Student: A phenylalanine stands out at this site, set in a helix between a leucine and an aspartate. It belongs to a polymerase nucleotidyl transferase domain-containing protein from the Terrabacteria group, and the sequence may be just one domain of it.

The target: MSAILQRDEVLAKLGAFLRERGEAYGLEAIGCFGSVARSEATTDSDVDVVFRAHPAAKLTLFDLALLREELVVLLGRPVDVIELRNGMSARLKERVEKEAAYA

The starting antibody Fv: VH: QVQLVQSGAEVKKPGSSVKVSCKASGGFSGDRVISWVRQAPGQGLEWMGGIIRVRGTANYAQKFQGRVTITADESTSTAYMELSSLRSEDTAVYYCARELTEEDPDNEDEYIRTLIWGQGTTVTVSS VL: QSALTQPASVSASPGQSITISCTGTSSDFGRFAFVSWYQQHPGKAPKLLIFDENIRLSGVSHRFSGSKSGNTASLTISGLQAEDEADYYCSSITKDGRLVFGTGTKVTVL

This is the structural model for those sequences.
Amino acid sequence: MSAILQRDEVLAKLGAFLRERGEAYGLEAIGCFGSVARSEATTDSDVDVVFRAHPAAKLTLFDLALLREELVVLLGRPVDVIELRNGMSARLKERVEKEAAYA
Amino acid sequence: QVQLVQSGAEVKKPGSSVKVSCKASGGFSGDRVISWVRQAPGQGLEWMGGIIRVRGTANYAQKFQGRVTITADESTSTAYMELSSLRSEDTAVYYCARELTEEDPDNEDEYIRTLIWGQGTTVTVSS
Amino acid sequence: QSALTQPASVSASPGQSITISCTGTSSDFGRFAFVSWYQQHPGKAPKLLIFDENIRLSGVSHRFSGSKSGNTASLTISGLQAEDEADYYCSSITKDGRLVFGTGTKVTVL
């Protein structure tokens, strides 16, 4: 059981990840949303991660699965990763736009 | 435009190995997310493993750990799947599949992720 | 046993609509992202229809649509036609980065 991750702690880790691994995935931005971003996370909360990729990155399904795996290791918690894209549901996009904090 | 052409059918004895090839026509310039999927007669699709572009290393289904090796040769645009210690239950059609990411022609800045499949390679394991 | 469960078969008459479910657990799949749907006619390789929940590939009929609610994804075929008779599979990626296919659904057009 891990301590509850604070928003600023998550953002610091995501910022370091972006600097070290972002180019491999073609990441332009990465952040969190959901309970961590609202400072409402519990010890059992997943971390909701949102990212934007450079159009030229052309990430595949397996690239996205690997990114999620690396983020789980980085954060020590289960991670749900979402790509910010035009094709996402309107409800999810609105929630992300309202809640996201970027590293 | 891109097609995947697999090697021909094989008949193998139990305990031997098989190596199936999958050549990408029309370009294979370092995009090498190649999945291998098999389908035994009358059965569903079963993922065996694949090469993940970012790491350049294979990831395998737990069921096949230690028996399957997936590699790629960029110079020939060819991926390979080798399955060792064959058993009769390994009789199946083996498919390679490649993910492609292309710009959506109808929606600028969107991408279409698709999966193209080879024609399949029948491997029969019998004594 | 597959972690993605589909009904074994579904049948309906031409012109009707059918829905095929695909259920995973949050423990295996998290938010159940990246769900895709494949069609396979006998003797043929599978064909990707829908990826990432609801995005239809170019050239796929608008009669096919995908949706998701919680840990259940659905493929709906409206205006069922004879050529829709095939096997249908969902897929998703587990938390540990492995692709899993659903158990498969045989669609019969009556």

How should I read the results?

Tutor: Structures and binding outcomes alike are predictions, with no experimental affinity data behind them. Residues are numbered sequentially along each chain, not by an antibody scheme. Each mutant is compared with the parent sequence, the best design up to that point.

Student: What does heavy R53→Y do in CDR-H2?

Tutor: The starting antibody has no reliable placement on the target, so the arginine has no known partners. The mutant ranks worse. It is also unplaced, so no contact explains the cost of trading a positive charge for a ring.

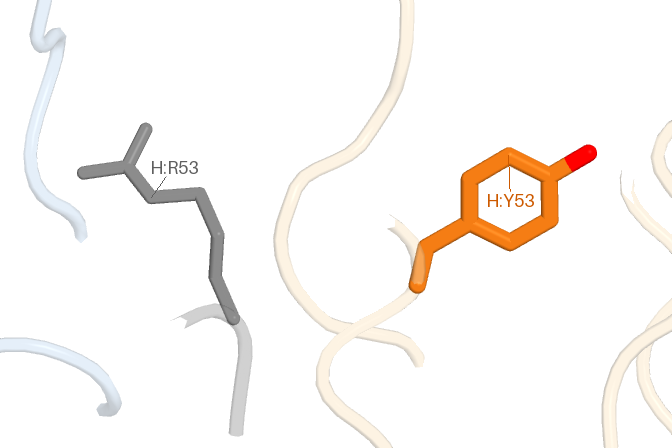
Heavy R53→Y, with the old binder laid onto the new pose, shows the old side chain in gray and the new in orange, while no target residue (blue in these close-ups) is near enough to draw. The close-ups each come from a single predicted structure, whose polar contacts are dashed; the discussion ignores those that don't recur across predictions.

Student: And heavy E99→L, in CDR-H3?

Tutor: The glutamate's contacts are equally unknown. Leucine is predicted to bind worse, and the docking stays uncertain. It cannot make the acid's side-chain hydrogen bonds, which may matter here.

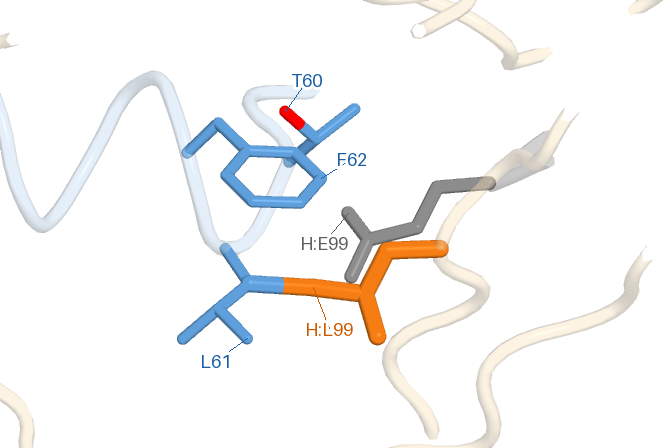
Heavy E99→L is shown with target T60, L61 and F62.

Student: What about heavy R53→N + light T94→A?

Tutor: Neither the arginine nor the CDR-L3 threonine has contacts we can assign. The pair underperforms in silico, again without a trustworthy complex. Both mutants lacking heavy R53 fall behind, though here the light mutation could be responsible.

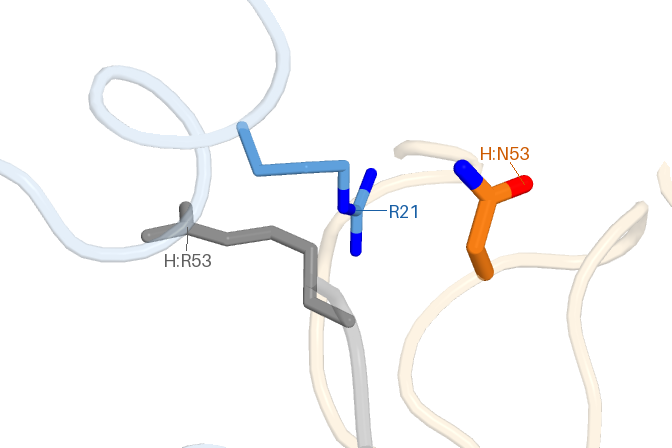
Heavy R53→N is shown with target R21, the old binder laid onto the new pose.

Student: How does heavy I52→F + heavy T101→V fare?

Tutor: These sit in CDR-H2 and CDR-H3, still without defined partners. The mutant ranks better and becomes the parent sequence. A credible complex appears, with heavy F52 against L66 on a target helix and heavy V101 against K58 and T60 in a target loop. A larger hydrophobic face and a methyl in place of a hydroxyl probably suit these surfaces, but their contributions cannot be separated.

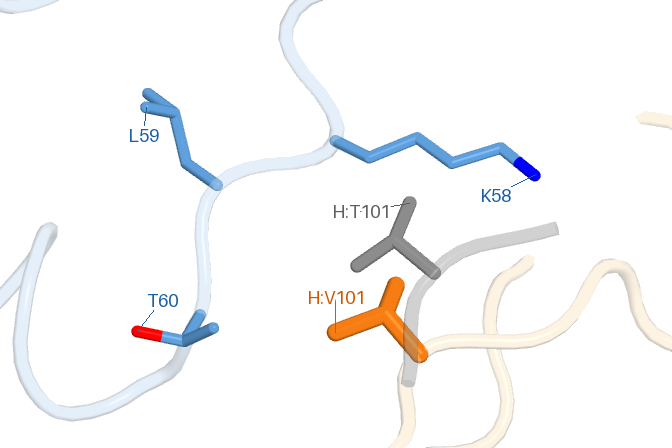
Heavy T101→V is shown with target K58, L59 and T60.

Student: What happens with light F34→Y?

Tutor: This CDR-L1 phenylalanine rests on target A65. Tyrosine is less likely to bind, by the model, and the placement becomes unreliable. A hydroxyl may be awkward beside a nonpolar alanine, at least in this sequence, but no contact confirms that.

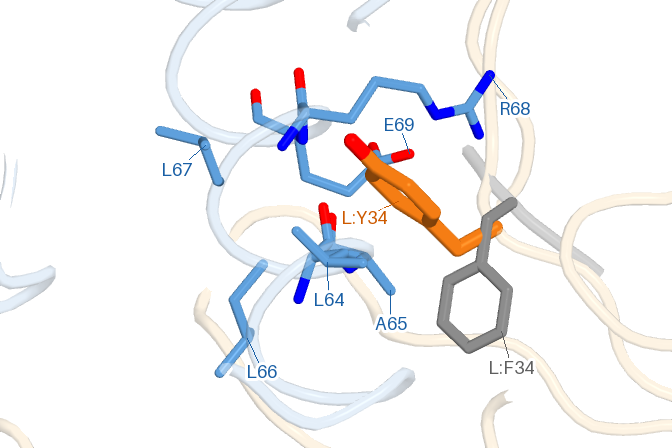
Light F34→Y, laid onto the earlier design's pose, is shown with target L64 through E69.

Student: Suppose we take light R31→V + light A33→R + light F51→Y + light L99→V.

Tutor: In CDR-L1, R31 has no stable partner and A33 grazes target R68 and E69. Framework F51 lies against target L61 and A65, and L99 of CDR-L3 against target F62. The set is expected to reduce affinity, and it leaves no dependable complex. A new positive charge near target R68 or disturbed hydrophobic packing could each be the cause.

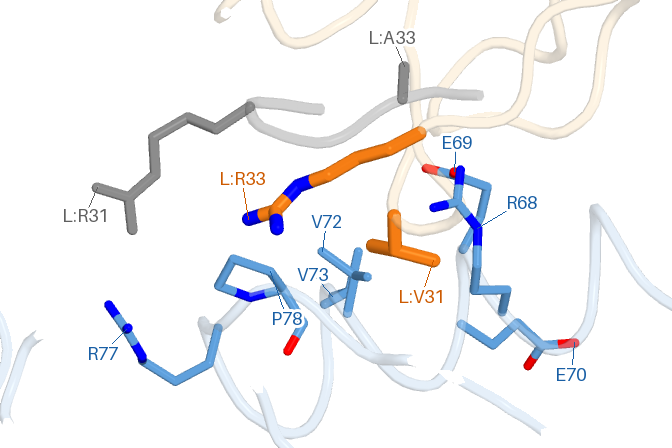
Light R31→V + light A33→R, laid onto the earlier design's pose, are shown with target residues including R68, E69 and V72.

Student: What of light F32→W + light F34→Y?

Tutor: In CDR-L1, F32 brushes target R68, while F34 sits on target A65. The ranking is about level, so the parent sequence stays. The tryptophan skims target E69, the tyrosine meets target L64, A65 and R68, and heavy E110 loses its salt bridge to target R85. Tyrosine can thus fit in this company, with gains and losses perhaps cancelling.

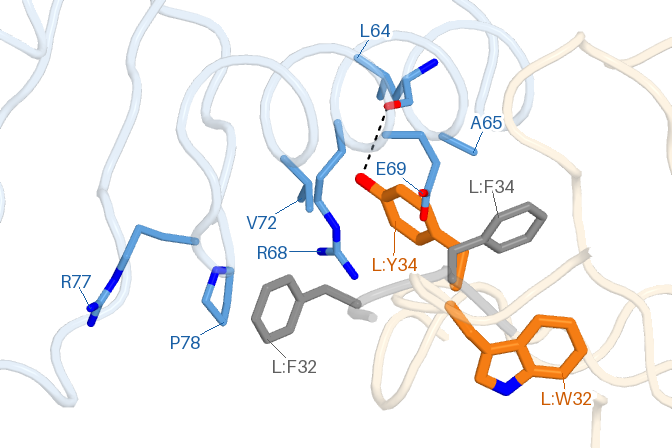
Light F32→W + light F34→Y are shown with target residues including L64, A65, R68 and E69.

Student: And heavy D109→H + light F32→R?

Tutor: Heavy D109, in CDR-H3, has a backbone hydrogen bond to target R85 and leans on target N86; light F32 just reaches target R68. Predicted binding is about unchanged. The histidine only grazes target P55, R85 and N86, while the arginine forms a salt bridge with target D80. Heavy R53 also gains hydrogen bonds to the backbone of target A57 and K58, so new polar contacts need not bring a net gain.

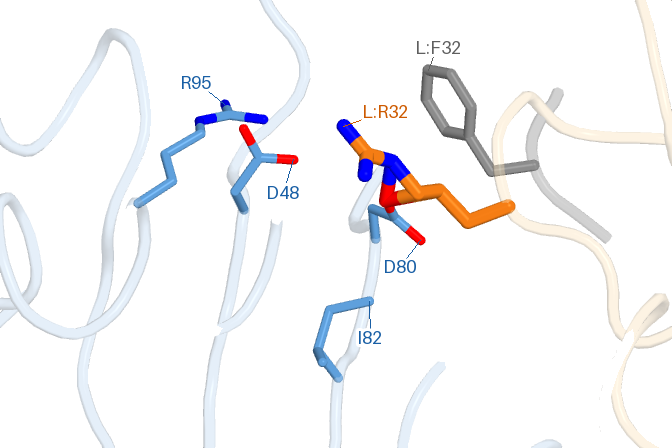
Light F32→R is shown with target D48, D80, I82 and R95, the old binder laid onto the new pose.

Student: What does light F32→W do alone?

Tutor: It replaces that same glancing contact with target R68, and performs about the same in silico. The larger ring covers target V72, G76, R77 and P78. Heavy R53 gains a hydrogen bond to the target A57 backbone, while heavy D109 loses its bond to target R85. Light position 32 seems to be a tolerant spot on the rim.

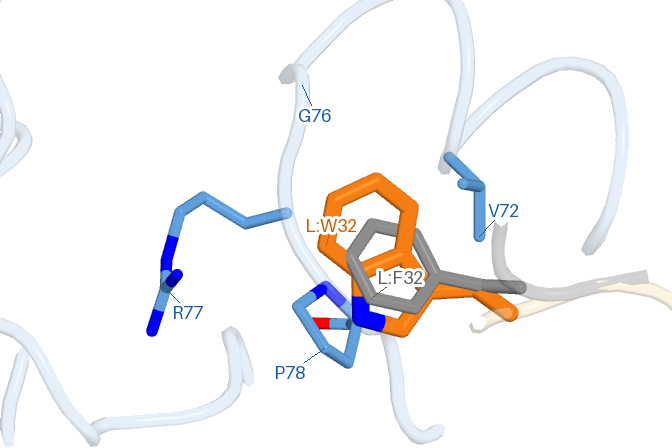
Light F32→W is shown with target V72, G76, R77 and P78.

Student: How about heavy D109→W + heavy R113→G + heavy L115→I + light D52→Y?

Tutor: In CDR-H3, D109 contacts target R85 and N86, R113 hydrogen-bonds to the target L59 backbone and lies along target L61, and L115 brushes target F62. Light D52, in CDR-L2, makes a salt bridge with target R68. This mutant is predicted to bind far worse, with no credible docking. Glycine strips the cover from target L61 and tyrosine removes the charge pairing. Both are plausible causes, but neither is isolated.

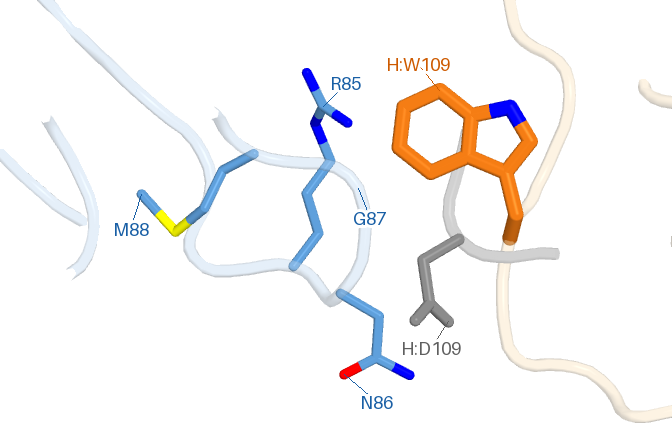
Heavy D109→W is shown with target R85, N86, G87 and M88.

Student: Then heavy R113→L by itself?

Tutor: The arginine touches the target L59 backbone and the L61 side chain. Leucine ranks far worse, and the model can no longer place the antibody reliably. It cannot make that hydrogen bond, and its branched shape may fit poorly. Hydrophobicity alone is apparently not enough here.

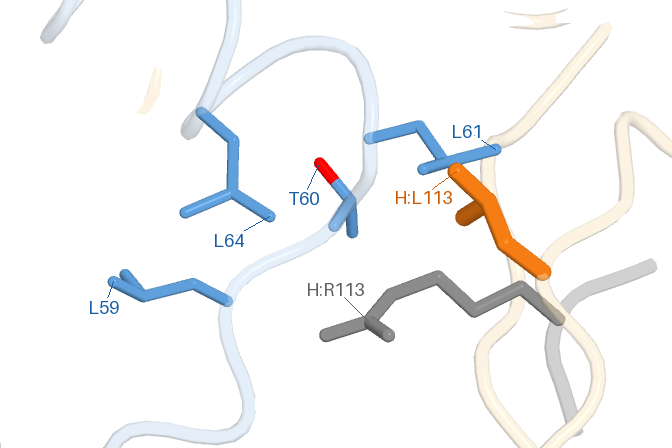
Heavy R113→L, laid onto the earlier design's pose, is shown with target L59, T60, L61 and L64.

Student: What comes of heavy D109→L + heavy E110→D + light A33→M + light I93→Q?

Tutor: Both heavy acids engage target R85, D109 through its backbone and E110 by a salt bridge. Light A33 skims target R68 and E69, and light I93, in CDR-L3, skims target A65 and L66. The combination underperforms in silico and its placement is uncertain. Aspartate's shorter reach or a polar glutamine beside hydrophobic residues might contribute.

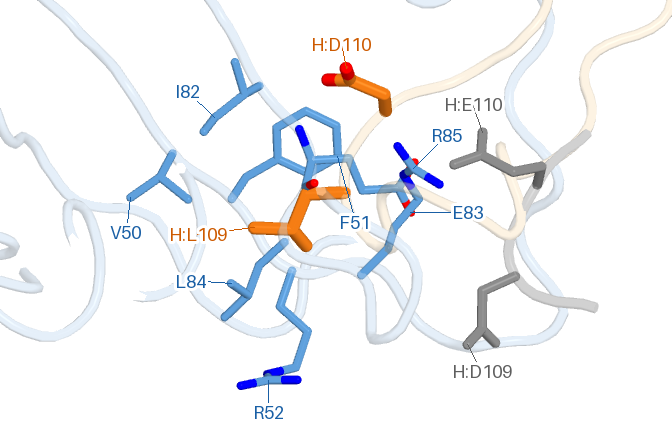
Heavy D109→L + heavy E110→D, laid onto the earlier design's pose, are shown with target residues including R52, E83, L84 and R85.

Student: And heavy R113→Y?

Tutor: Again we give up an arginine that contacts target L59 and L61. This mutation is expected to enhance affinity, and it enters the parent sequence. Tyrosine lies against target T60 and L61, while heavy E99 gains hydrogen bonds to target T60 and the F62 backbone. The bond to target L59 is therefore dispensable. A ring may supply a packing surface that leucine lacks, helping the glutamate settle at the start of the helix.

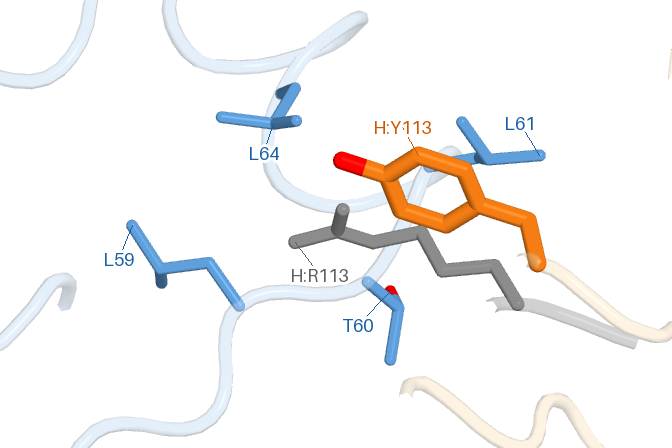
Heavy R113→Y is shown with target L59, T60, L61 and L64.

Student: What about heavy V33→N, in CDR-H1?

Tutor: The valine makes no lasting contact with the target. Asparagine is more likely to bind, by the model, and is carried forward. It hydrogen-bonds to target T60 and D63, although heavy E99 stops packing against target L61. A compact amide that both donates and accepts hydrogen bonds probably suits this polar spot.

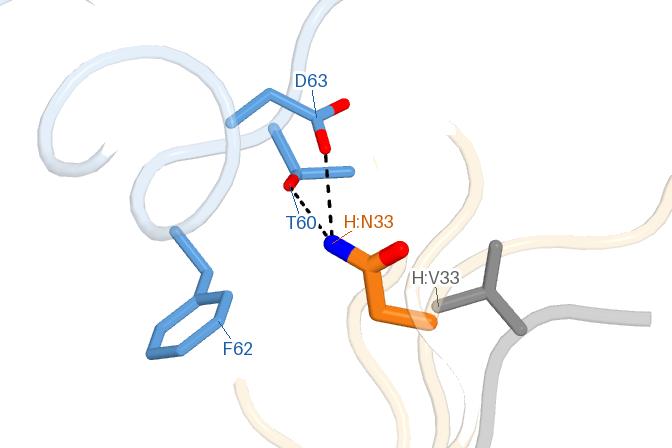
Heavy V33→N is shown with target T60, F62 and D63.

Student: What if that position changes again, with heavy N33→R?

Tutor: The asparagine is bonded to target T60 and D63. Arginine is predicted to bind far worse, and no reliable complex remains. Although its charge complements target D63, it is probably too long for a space that takes valine or asparagine.

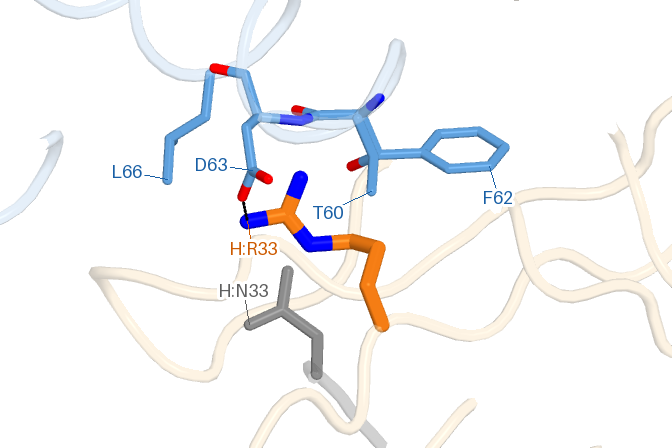
Heavy N33→R is shown with target T60, F62, D63 and L66.

Student: How does heavy Y111→L + light F34→Y compare?

Tutor: Heavy Y111, in CDR-H3, has no consistent partner, and light F34 rests on target A65. The mutant ranks about the same and is not kept. Leucine grazes target R85, tyrosine preserves the A65 contact, and light R31 picks up target P78. Tyrosine at light 34 again seems tolerable in combination, without an evident benefit.

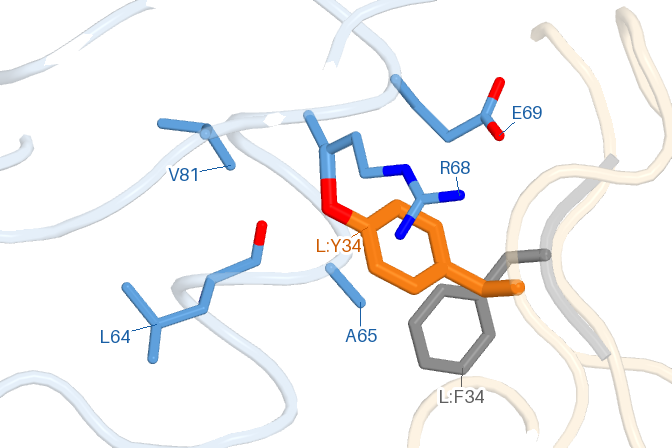
Light F34→Y is shown with target residues including L64, A65, R68 and E69.

Student: And heavy E110→R + heavy Y113→M?

Tutor: The glutamate forms a salt bridge with target R85, and the tyrosine covers target T60 and L61. Together the mutations are expected to reduce affinity sharply. Neither new residue holds a stable contact. Arginine could be repelled by target R85, and flexible methionine may not replace the ring's packing, but the blame cannot be divided.

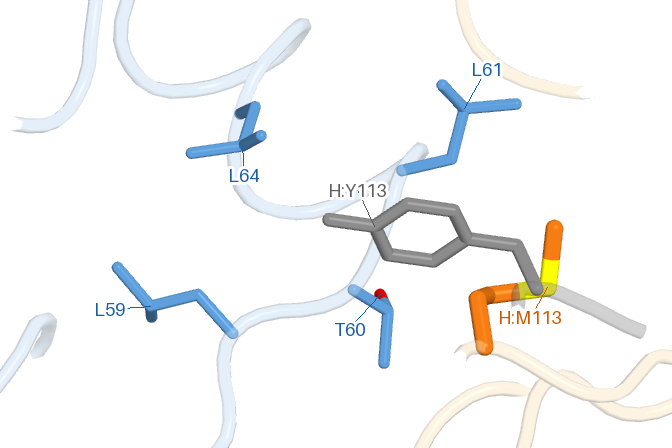
Heavy Y113→M is shown with target L59, T60, L61 and L64.

Student: What does heavy Y113→P + light F32→L + light F34→M + light G97→L give?

Tutor: Heavy Y113 lies on target T60 and L61. Light F32 now has no steady partner, light F34 sits on target A65, and light G97, in CDR-L3, brushes target L66. The mutant outperforms the parent sequence in silico and replaces it.

The antibody shifts on the target. Proline keeps contact with target L61, methionine reaches both F62 and A65, light L97 grazes target L66, E69 and E70, and light L32 stays unengaged. Light R31 gains a salt bridge with target E69 but nears the like-charged R68. Heavy E99 similarly approaches target D63 and loses its hydrogen bonds to the L61 and F62 backbone, while heavy N33 loses its bond to target T60. Better hydrophobic fit may outweigh these costs, though no single mutation can be credited.

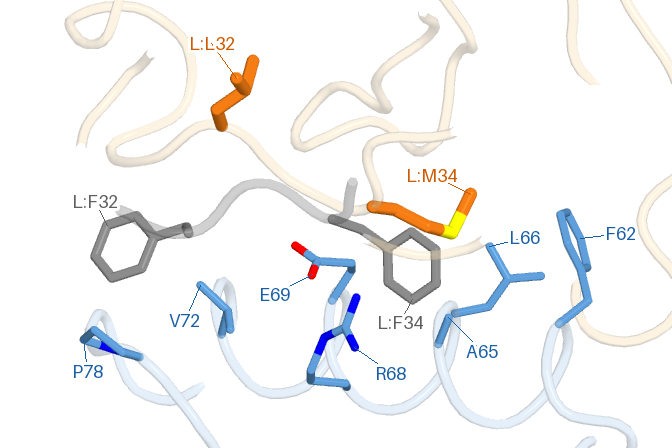
Light F32→L + light F34→M are shown with target residues including F62, A65, L66 and E69.

Student: Which design is best overall?

Tutor: That last mutant, which ranks far better than the start and has a moderately confident predicted interface. It carries heavy V33→N + I52→F + T101→V + R113→P and light F32→L + F34→M + G97→L.

Its sequence: VH: QVQLVQSGAEVKKPGSSVKVSCKASGGFSGDRNISWVRQAPGQGLEWMGGIFRVRGTANYAQKFQGRVTITADESTSTAYMELSSLRSEDTAVYYCARELVEEDPDNEDEYIPTLIWGQGTTVTVSS VL: QSALTQPASVSASPGQSITISCTGTSSDFGRLAMVSWYQQHPGKAPKLLIFDENIRLSGVSHRFSGSKSGNTASLTISGLQAEDEADYYCSSITKDLRLVFGTGTKVTVL

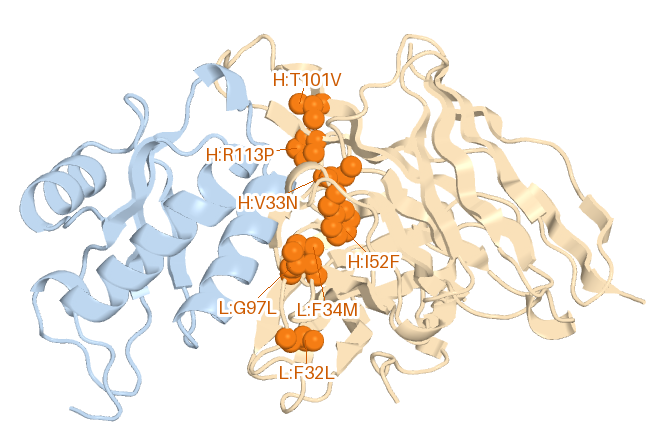
The whole final complex shows the target in pale blue and the binder in pale orange, with side chains that differ from the start as orange spheres.

Student: So what does this target want from a binder?

Tutor: The predictions favor hydrophobic cover over target L61, F62, A65 and L66, supplied by heavy F52 and P113 and light M34 and F51. At heavy 113, a ring against target L61 features in both improvements, tyrosine alone and proline in combination.

Around target T60 and D63, they favor a compact polar residue at heavy 33, though that asparagine ends up against target F62. They also favor keeping heavy E99, which hydrogen-bonds to target T60, with heavy V101 packed alongside. Opposite charges line the edge of the final model: heavy R32 and R53 pair with target D63, light D52 with target R68, and light R31 with target E69.

They disfavor arginine at heavy 33, leucine at heavy 99 or 113, and replacing heavy R53. Glycine or methionine at heavy 113 and arginine at heavy 110 are suspect, but appear only in combinations. Extra contacts from light 32 bring no predicted gain.